# Single mutations in a minibinder against an integrase domain-containing protein

The target is an integrase domain-containing protein from Gammaproteobacteria.

Target sequence: MGTRIDNFARAAREGTGRGSHATREARLSQFKDLSRYLDEKNIQVREPKFLTPKHVAGYVKDLQERGISPGSIQNRLATIRAAWRGAGCEKCDEFASKTNAELGADPRSRLGTKEAMSEDRYSQARADLLSANRTPEAAALELQRSLGLRLQEALRSPESLKNWERDLKAGRAVKVALGTKGGRPREVRPADRERALRAVQEARKLAGRGHLVRGASGTLKSAYDRLSNSYRAVGLGGREASHSVRYAFAREQFKSYVEQGHTQAEARA

Starting binder sequence: SKKGLLKLYLNILAMMADVELAKKYLDKIDEVDDLTEQEGYELVKEAYEDFEEKNGHSSEIEKMFNTIKEIFQ

Folding the sequences together gives this model.
Amino acid sequence: MGTRIDNFARAAREGTGRGSHATREARLSQFKDLSRYLDEKNIQVREPKFLTPKHVAGYVKDLQERGISPGSIQNRLATIRAAWRGAGCEKCDEFASKTNAELGADPRSRLGTKEAMSEDRYSQARADLLSANRTPEAAALELQRSLGLRLQEALRSPESLKNWERDLKAGRAVKVALGTKGGRPREVRPADRERALRAVQEARKLAGRGHLVRGASGTLKSAYDRLSNSYRAVGLGGREASHSVRYAFAREQFKSYVEQGHTQAEARA
Amino acid sequence: SKKGLLKLYLNILAMMADVELAKKYLDKIDEVDDLTEQEGYELVKEAYEDFEEKNGHSSEIEKMFNTIKEIFQ
């Protein structure tokens, strides 16, 4: 076991270029953990030339399951690449050229990872709705993004939009009372007040009697089905996709709260 | 306030799909009127660890927790 660690450390030292940031002590600690993993999986690899990308992908998964940060994982991968380069074999050079994603550190490949919708993906979905002549649906989506609304809350927004516009102009929280889970009202103070105000103003231009999006029968169910189907058509279907717009709002609220961390923060999303 | 930040984080966990876990820890924070900042932080750390054990890793949830950890140091 000490011989394995020494083999890897020696190779990494010889393979270290100007881009390596790990100290000698850090490299030894990282190889001790790799050695533990290889032993636990009964993997009989004693030298870097026998370590494969498949072995490393398994190790990345182990690190992710233990909650090791993405930055720490990337540092450990850099150390492993240094060991491959130092081993000097033809396959080792090929292995060292693999990206973090090719070695299993791609965020999209992480088990159980949940992410907020990026603004790029959001903007494309909104543009697709507008191109499909789904302007009320695009307005509903922007209300969800800018105020953290549930789908049903956006559909029932017309009765509230005048009050929301008034409150947002005054810098006050808005009250979400219709369509809420369990019927419980809540207050929302959006971090991006101007975005929320614009969303409300655009929705007011479209709102008439009833729901913001109108289904074939005029019922809430038909409106819900129309809006949900329109979202699915632009790639917003599925449980994780239906959450990611509201999570983007929540991430924005968290970031704003932290930036105000030495002052009073009044609103909770 | 630092207590407010802890409650915001727990509400984000509820949004991510674990309403029951989030409610458990929100109730614990609200039960103690004289909860110290360190005690509140320890409850949220436990909630984060329970969330990842049950629901798997999320880089964004971890990043937010690390921000909380730095603030409470």

All structures and binding effects described here are model predictions, and experiments could show something different.

## Binder helices 4 and 1

The first step mutates lysine 63 to arginine in binder helix 4, where the lysine has no lasting contact with the target. The mutation is predicted to improve binding and becomes the baseline. Arg63 forms a salt bridge with target Glu115, and the binder shifts: its Met64 gains packing against target Ala250, and its Met16 replaces Met15 in packing against target Arg246. Arginine's broad guanidinium group probably engages the carboxylate more readily than lysine's amine does, although the repositioning may also contribute.

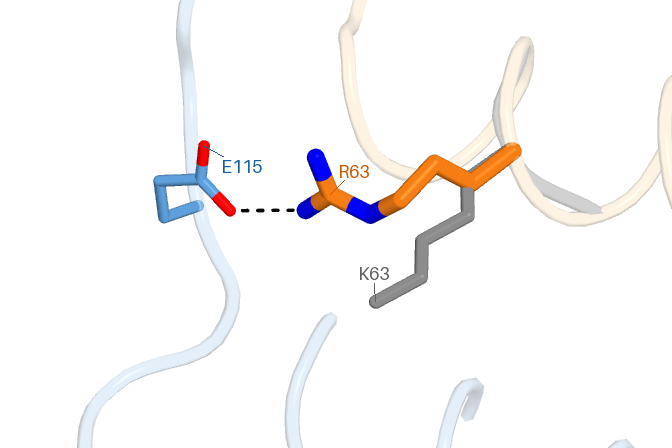
Lysine 63 to arginine beside target Glu115, with the old binder laid onto the new pose; in the close-ups, the old side chain is gray, the new one orange and target residues blue. The close-ups each come from a single predicted structure, whose polar contacts are dashed; the text follows the consensus of the predictions, so the two can differ.

Step 2 changes methionine 15 to threonine in helix 1. The methionine packs against target Phe249 and Ala250 and makes a backbone hydrogen bond with target Arg246. The predicted effect is neutral, and Met15 stays. In a shifted pose, the shorter threonine loses the packing but has backbone hydrogen bonds with both Arg246 and target Arg150, while binder Asn55 gains one with target Lys114. These polar gains may offset the lost hydrophobic contact.

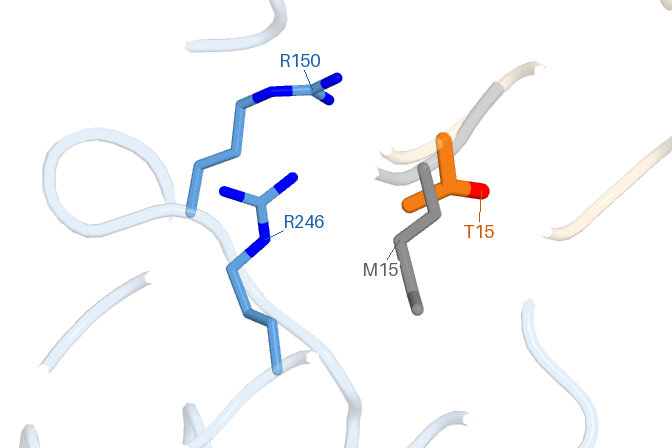
Methionine 15 to threonine near target Arg150 and Arg246, with the old binder laid onto the new pose.

In step 3, the mutation is serine 59 to glycine in helix 4, at a position that only grazes target Gly112, Lys114 and Glu115. The variant ranks level with the baseline and is not kept. The pose moves, and Gly59 remains in marginal contact with Lys114 and Glu115, suggesting that the serine side chain contributes little in this design.

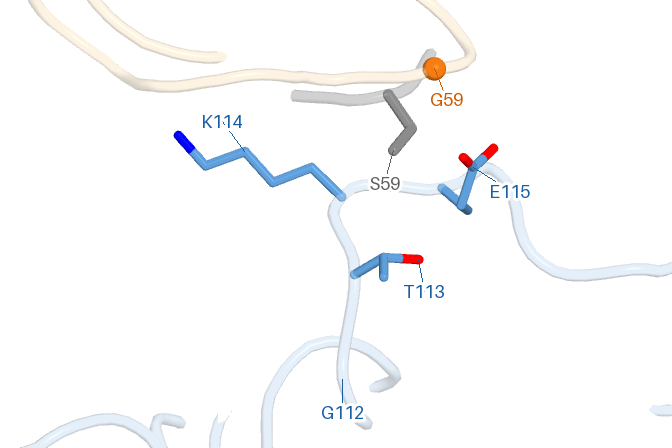
Serine 59 to glycine, shown with target Gly112, Thr113, Lys114 and Glu115.

## The surface around target Phe254

Step 4 mutates methionine 64 to leucine in helix 4. The methionine rests against target Ala250, Arg251 and Phe254. This change is expected to reduce affinity sharply, so the baseline keeps Met64. The variant cannot be placed on the target with confidence, leaving its contacts unknown. Since both residues are hydrophobic, shape is the likely issue: a flexible, unbranched methionine can follow a surface that a forked leucine may not fit.

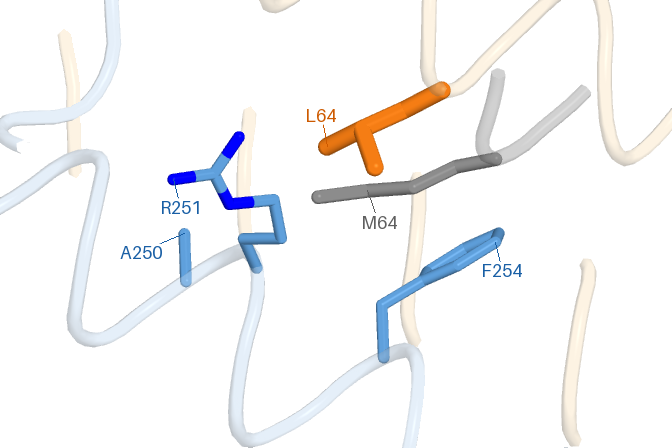
Methionine 64 to leucine, shown with target Ala250, Arg251 and Phe254.

Step 5 changes leucine 5 to glutamine in helix 1, where the leucine lies against target Phe254, Tyr257 and Val258. The predicted effect is strongly negative, and the mutation is dropped. No reliable binding pose emerges. A plausible reason is that these aromatic and aliphatic side chains suit a nonpolar partner, whereas a polar group would give up water with little in return.

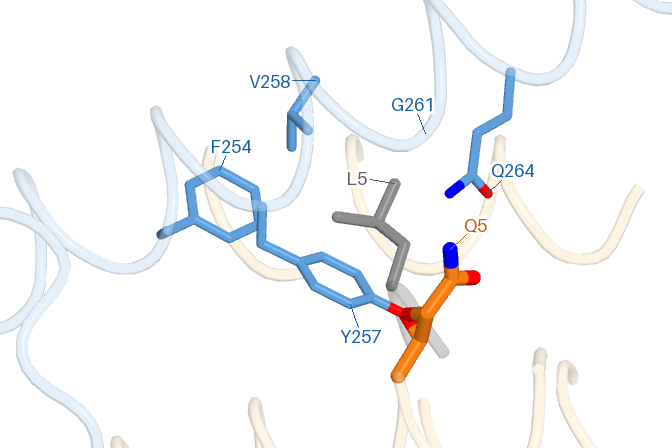
Leucine 5 to glutamine, shown with target Phe254, Tyr257, Val258, Gly261 and Gln264.

## Binder helices 3 and 2

In step 6, the mutation is asparagine 55 to glutamine in helix 3. The asparagine has only a glancing contact with target Leu111. The variant is expected to enhance affinity greatly and becomes the baseline, carrying Arg63 with it. Gln55 merely brushes target Ser69, Pro70 and Lys114, so its own contacts do not explain the gain.

The binder does shift, however. Its Leu8 now packs against target Gln253, its Asn11 hydrogen-bonds to the backbone of target Glu187, and its Ala14 makes a backbone hydrogen bond with target Arg150, while its Glu60 loses packing against target Arg251. The longer side chain may act indirectly, by favoring a pose that seats helix 1 better.

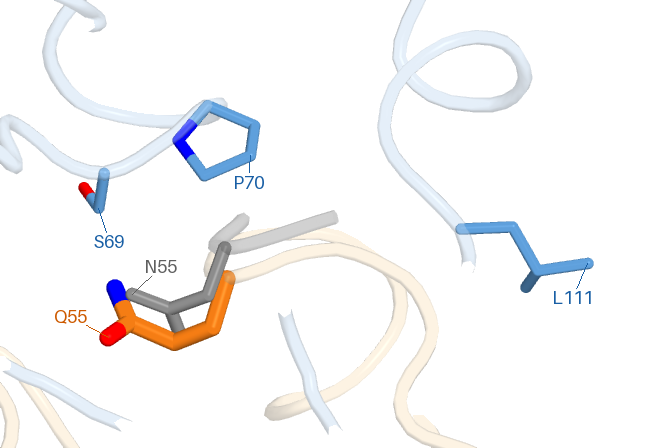
Asparagine 55 to glutamine, shown with target Ser69, Pro70 and Leu111.

Step 7 mutates valine 19 to proline in helix 2, where the valine packs against Thr180 and Gly182 of a target loop. The variant ranks far lower, and Val19 is retained. Pro19 leaves that loop and only skims target Arg150. In the altered pose, binder Met15 gains packing against Arg246, but the Asn11 and Ala14 hydrogen bonds disappear, as does the contact of binder Leu5 with Val258. Proline restricts the backbone and lacks an amide hydrogen, so it may reshape the start of helix 2 and displace neighboring helix 1.

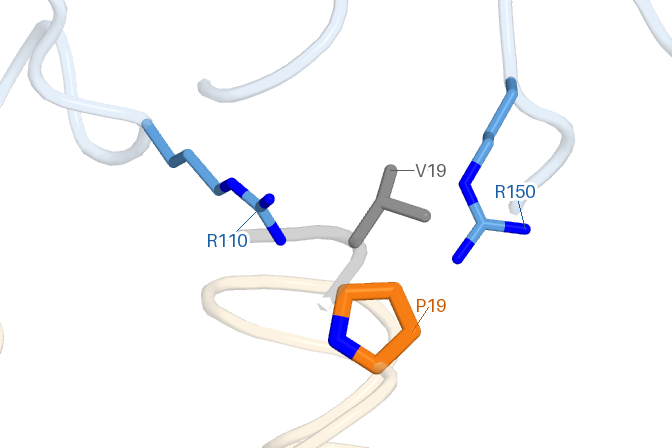
Valine 19 to proline near target Arg110 and Arg150, with the old binder laid onto the new pose.

## Helix 1 and its flanking loops

Step 8 changes leucine 8 to isoleucine in helix 1. The leucine contacts target Gln253 and Tyr257. This mutation is computed to be highly unfavorable and is set aside. Ile8 keeps only the Tyr257 contact, and the binder moves, losing the Ser1 hydrogen bond to Tyr257, the Leu5 packing on Val258 and the Asn11 hydrogen bond to Glu187. Isoleucine is as large as leucine but branches closer to the backbone, which suggests that seating this helix depends on leucine's particular shape.

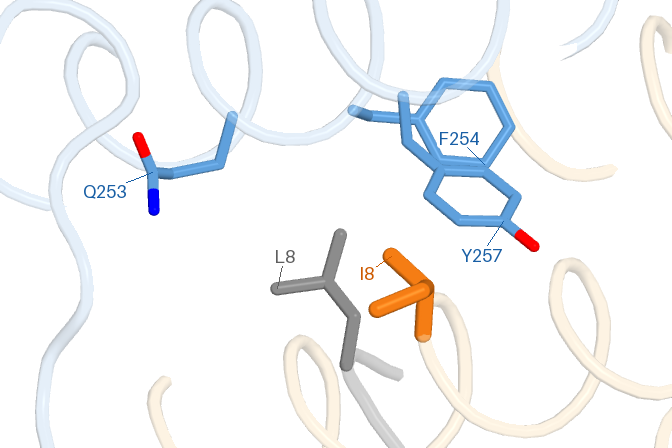
Leucine 8 to isoleucine, shown with target Gln253, Phe254 and Tyr257.

Step 9 mutates serine 1 to leucine at the binder's N-terminus, where the serine makes a backbone hydrogen bond with target Tyr257. Predicted affinity is essentially unchanged, and Ser1 stays. Leu1 preserves the bond and adds no packing, as might be expected for an interaction that does not use the binder's side chain. Elsewhere, binder Lys23 stops packing against target Arg184 and binder Ser59 loses a hydrogen bond to target Glu115, with no evident net cost.

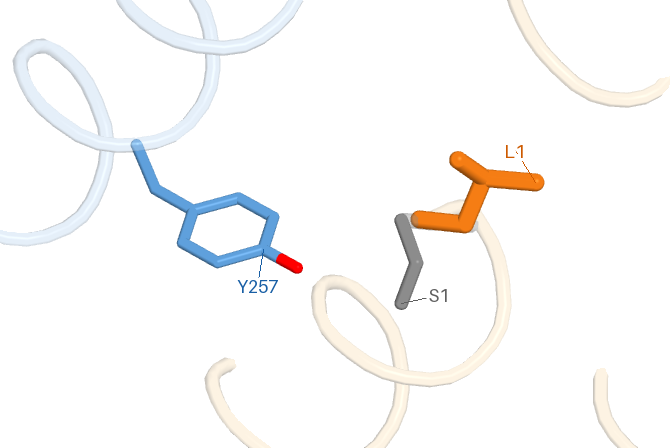
Serine 1 to leucine beside target Tyr257.

In step 10, the mutation is alanine 17 to threonine, in the loop between helices 1 and 2. The alanine makes a backbone hydrogen bond with target Arg150. The change is predicted to impair binding severely and is not carried forward. The resulting pose is too uncertain to assign contacts. A larger, branched side chain may crowd this short loop or disfavor the backbone conformation that meets Arg150.

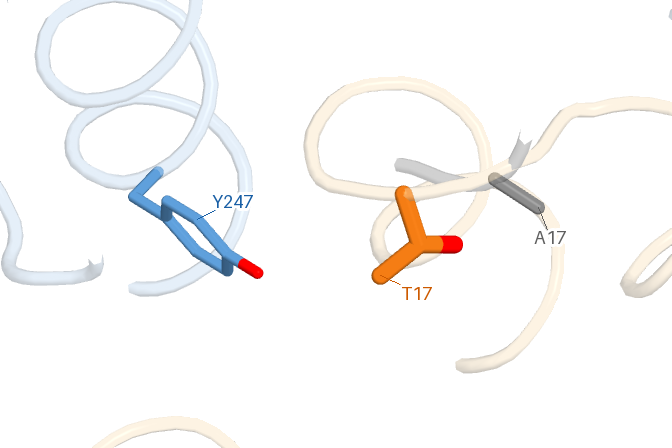
Alanine 17 to threonine near target Tyr247, with the variant laid onto the earlier design's pose.

Step 11 changes leucine 8 to lysine, again replacing the side chain that lies against target Gln253 and Tyr257. The predicted effect is strongly negative, so Leu8 remains. Lys8 still packs against both residues, and binder Val19 gains contact with target Lys181, but the Ser1, Leu5 and Asn11 contacts lost with isoleucine are lost here too. Reaching Gln253 is therefore apparently not enough. Both variants point to a need for leucine's fit, and lysine may pay a further cost for bringing charge into the interface.

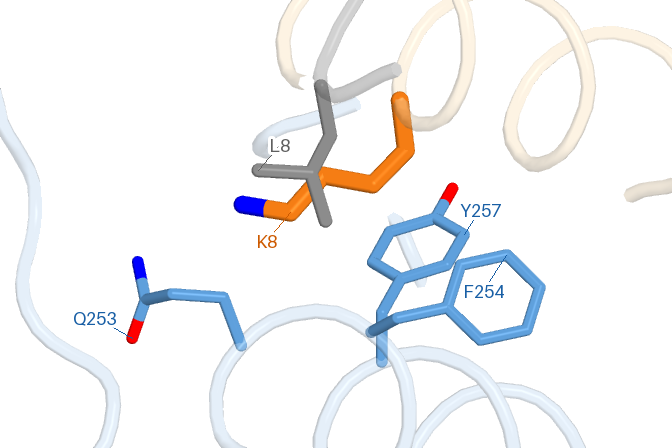
Leucine 8 to lysine, shown with target Gln253, Phe254 and Tyr257.

## The target segment from Arg184 to Glu187

Step 12 mutates leucine 26 to tyrosine in helix 2. The leucine packs against target Arg184 and Arg186 and has a backbone hydrogen bond with Arg184. The variant ranks about even with the baseline, which is retained. Tyr26 keeps only the Arg184 packing. As the pose shifts, binder Val19 gains contact with Lys181, while the Asn11 and Ala14 hydrogen bonds and the packing of binder Met15 on target Gly148 are lost. The contacts do not explain this tolerance, though an aromatic ring can pair well with arginine.

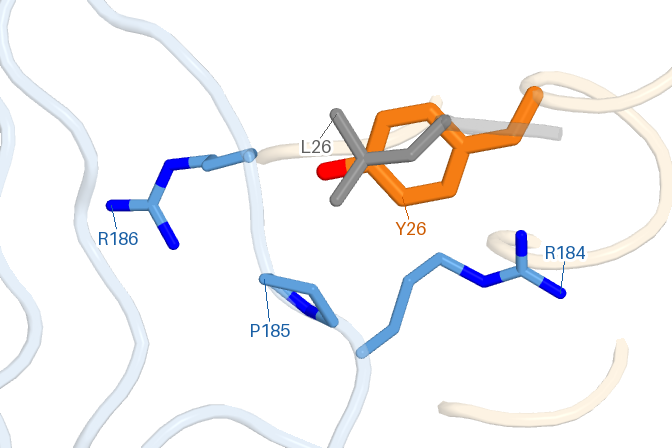
Leucine 26 to tyrosine, shown with target Arg184, Pro185 and Arg186.

Step 13 changes asparagine 11 to glutamine in helix 1, where the asparagine hydrogen-bonds to the backbone of target Glu187. The mutation is computed to be neutral and is not adopted. Gln11 makes no persistent contact, and binder Val19 loses its packing against Gly182. The Asn11 bond thus appears dispensable, and its loss alone probably does not account for the large drops in steps 7, 8 and 11.

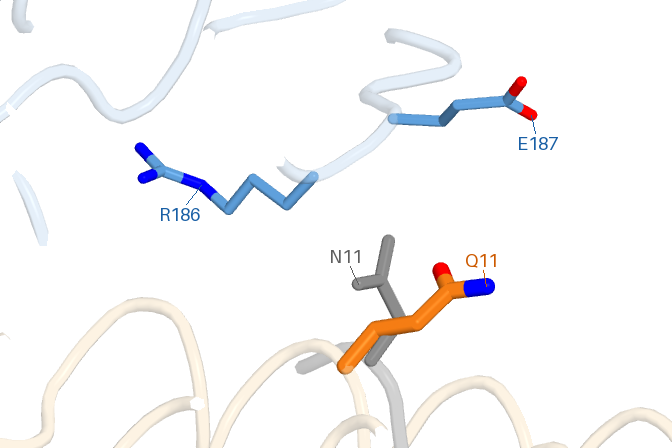
Asparagine 11 to glutamine, shown with target Arg186 and Glu187.

## The binder's N-terminal end and target Tyr257

In step 14, the mutation is leucine 5 to threonine, at the position that covers target Phe254, Tyr257 and Val258. It is expected to reduce affinity substantially, and Leu5 is kept. As with glutamine, the binder has no dependable pose. Threonine is shorter than leucine and glutamine is longer, but both are polar, which supports the inference that this patch needs a sizeable hydrophobic side chain.

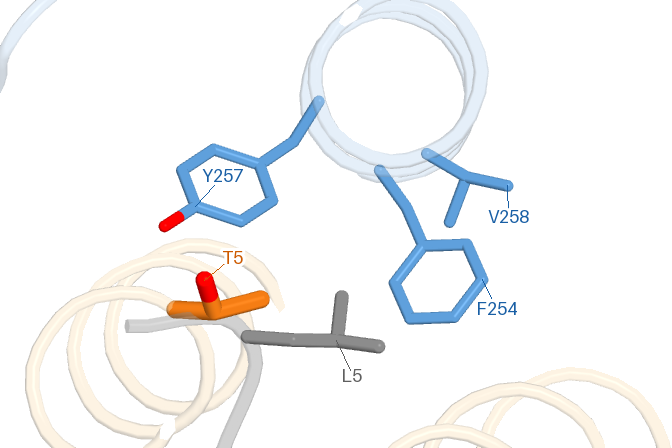
Leucine 5 to threonine near target Phe254, Tyr257 and Val258, with the variant laid onto the earlier design's pose.

Step 15 mutates serine 1 to aspartate, at the residue whose backbone bonds to target Tyr257. The predicted effect is negligible, and the baseline stands. Asp1 keeps the hydrogen bond. Farther away, binder Val19 trades Gly182 for Lys181, binder Ser58 loses packing against target Tyr247, and binder Ser59 loses its bond to Glu115. Polar, hydrophobic and acidic residues all perform alike at position 1, probably because the contact runs through the backbone.

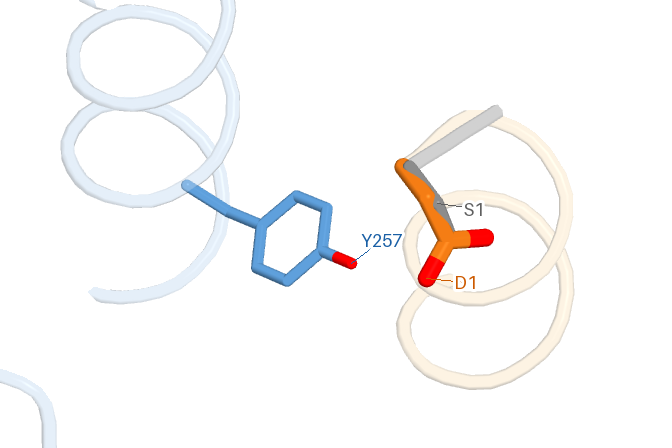
Serine 1 to aspartate beside target Tyr257.

## The resulting design

The best design is the baseline from step 6, which combines lysine 63 to arginine with asparagine 55 to glutamine. It ranks far higher than the starting binder, and its interface is predicted with confidence. Neither Arg63 nor Gln55 makes a steady target contact in this complex, so their value may lie in the pose they favor.

Final binder sequence: SKKGLLKLYLNILAMMADVELAKKYLDKIDEVDDLTEQEGYELVKEAYEDFEEKQGHSSEIERMFNTIKEIFQ

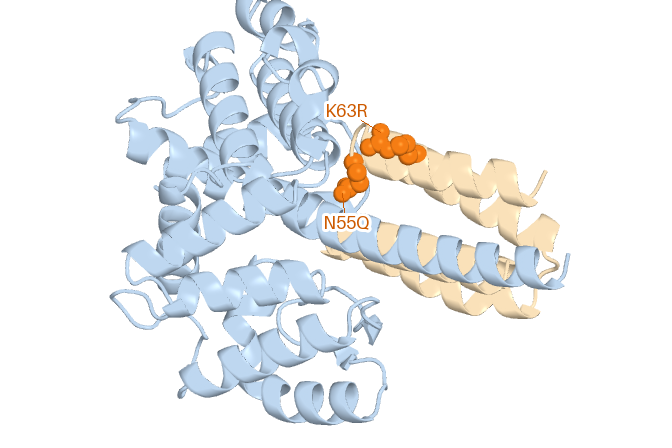
The whole final complex, with the target in pale blue, the binder in pale orange and the side chains that differ from the start as orange spheres.

## What the target favors

The predictions favor closely fitted hydrophobic side chains along the target helix running from Arg246 to Val258. The binder supplies Leu5 against Phe254, Tyr257 and Val258, Leu8 against Gln253 and Tyr257, and Met64 against Ala250, Arg251 and Phe254. Binder Ile12, Met16, Ile61, Thr67 and Ile68 extend this packing, but are not varied here.

Beyond that helix, the predictions favor a small alanine at binder position 17, whose backbone meets target Arg150, and valine at 19 against target Thr180 and Gly182. Glutamine is preferred at 55 and arginine at 63. Acidic binder residues also complement target arginines, with Asp27 and Asp30 pairing with Arg184 and Glu60 with Arg251, although their importance is untested. Positions 1, 11, 15, 26 and 59 tolerate the substitutions tried, without gain.

The changes to avoid, according to the predictions, are polar residues at position 5, lysine at 8, threonine at 17 and proline at 19. Even conservative hydrophobic swaps, isoleucine at 8 and leucine at 64, are strongly disfavored, so this target appears to select for side-chain shape as well as hydrophobicity.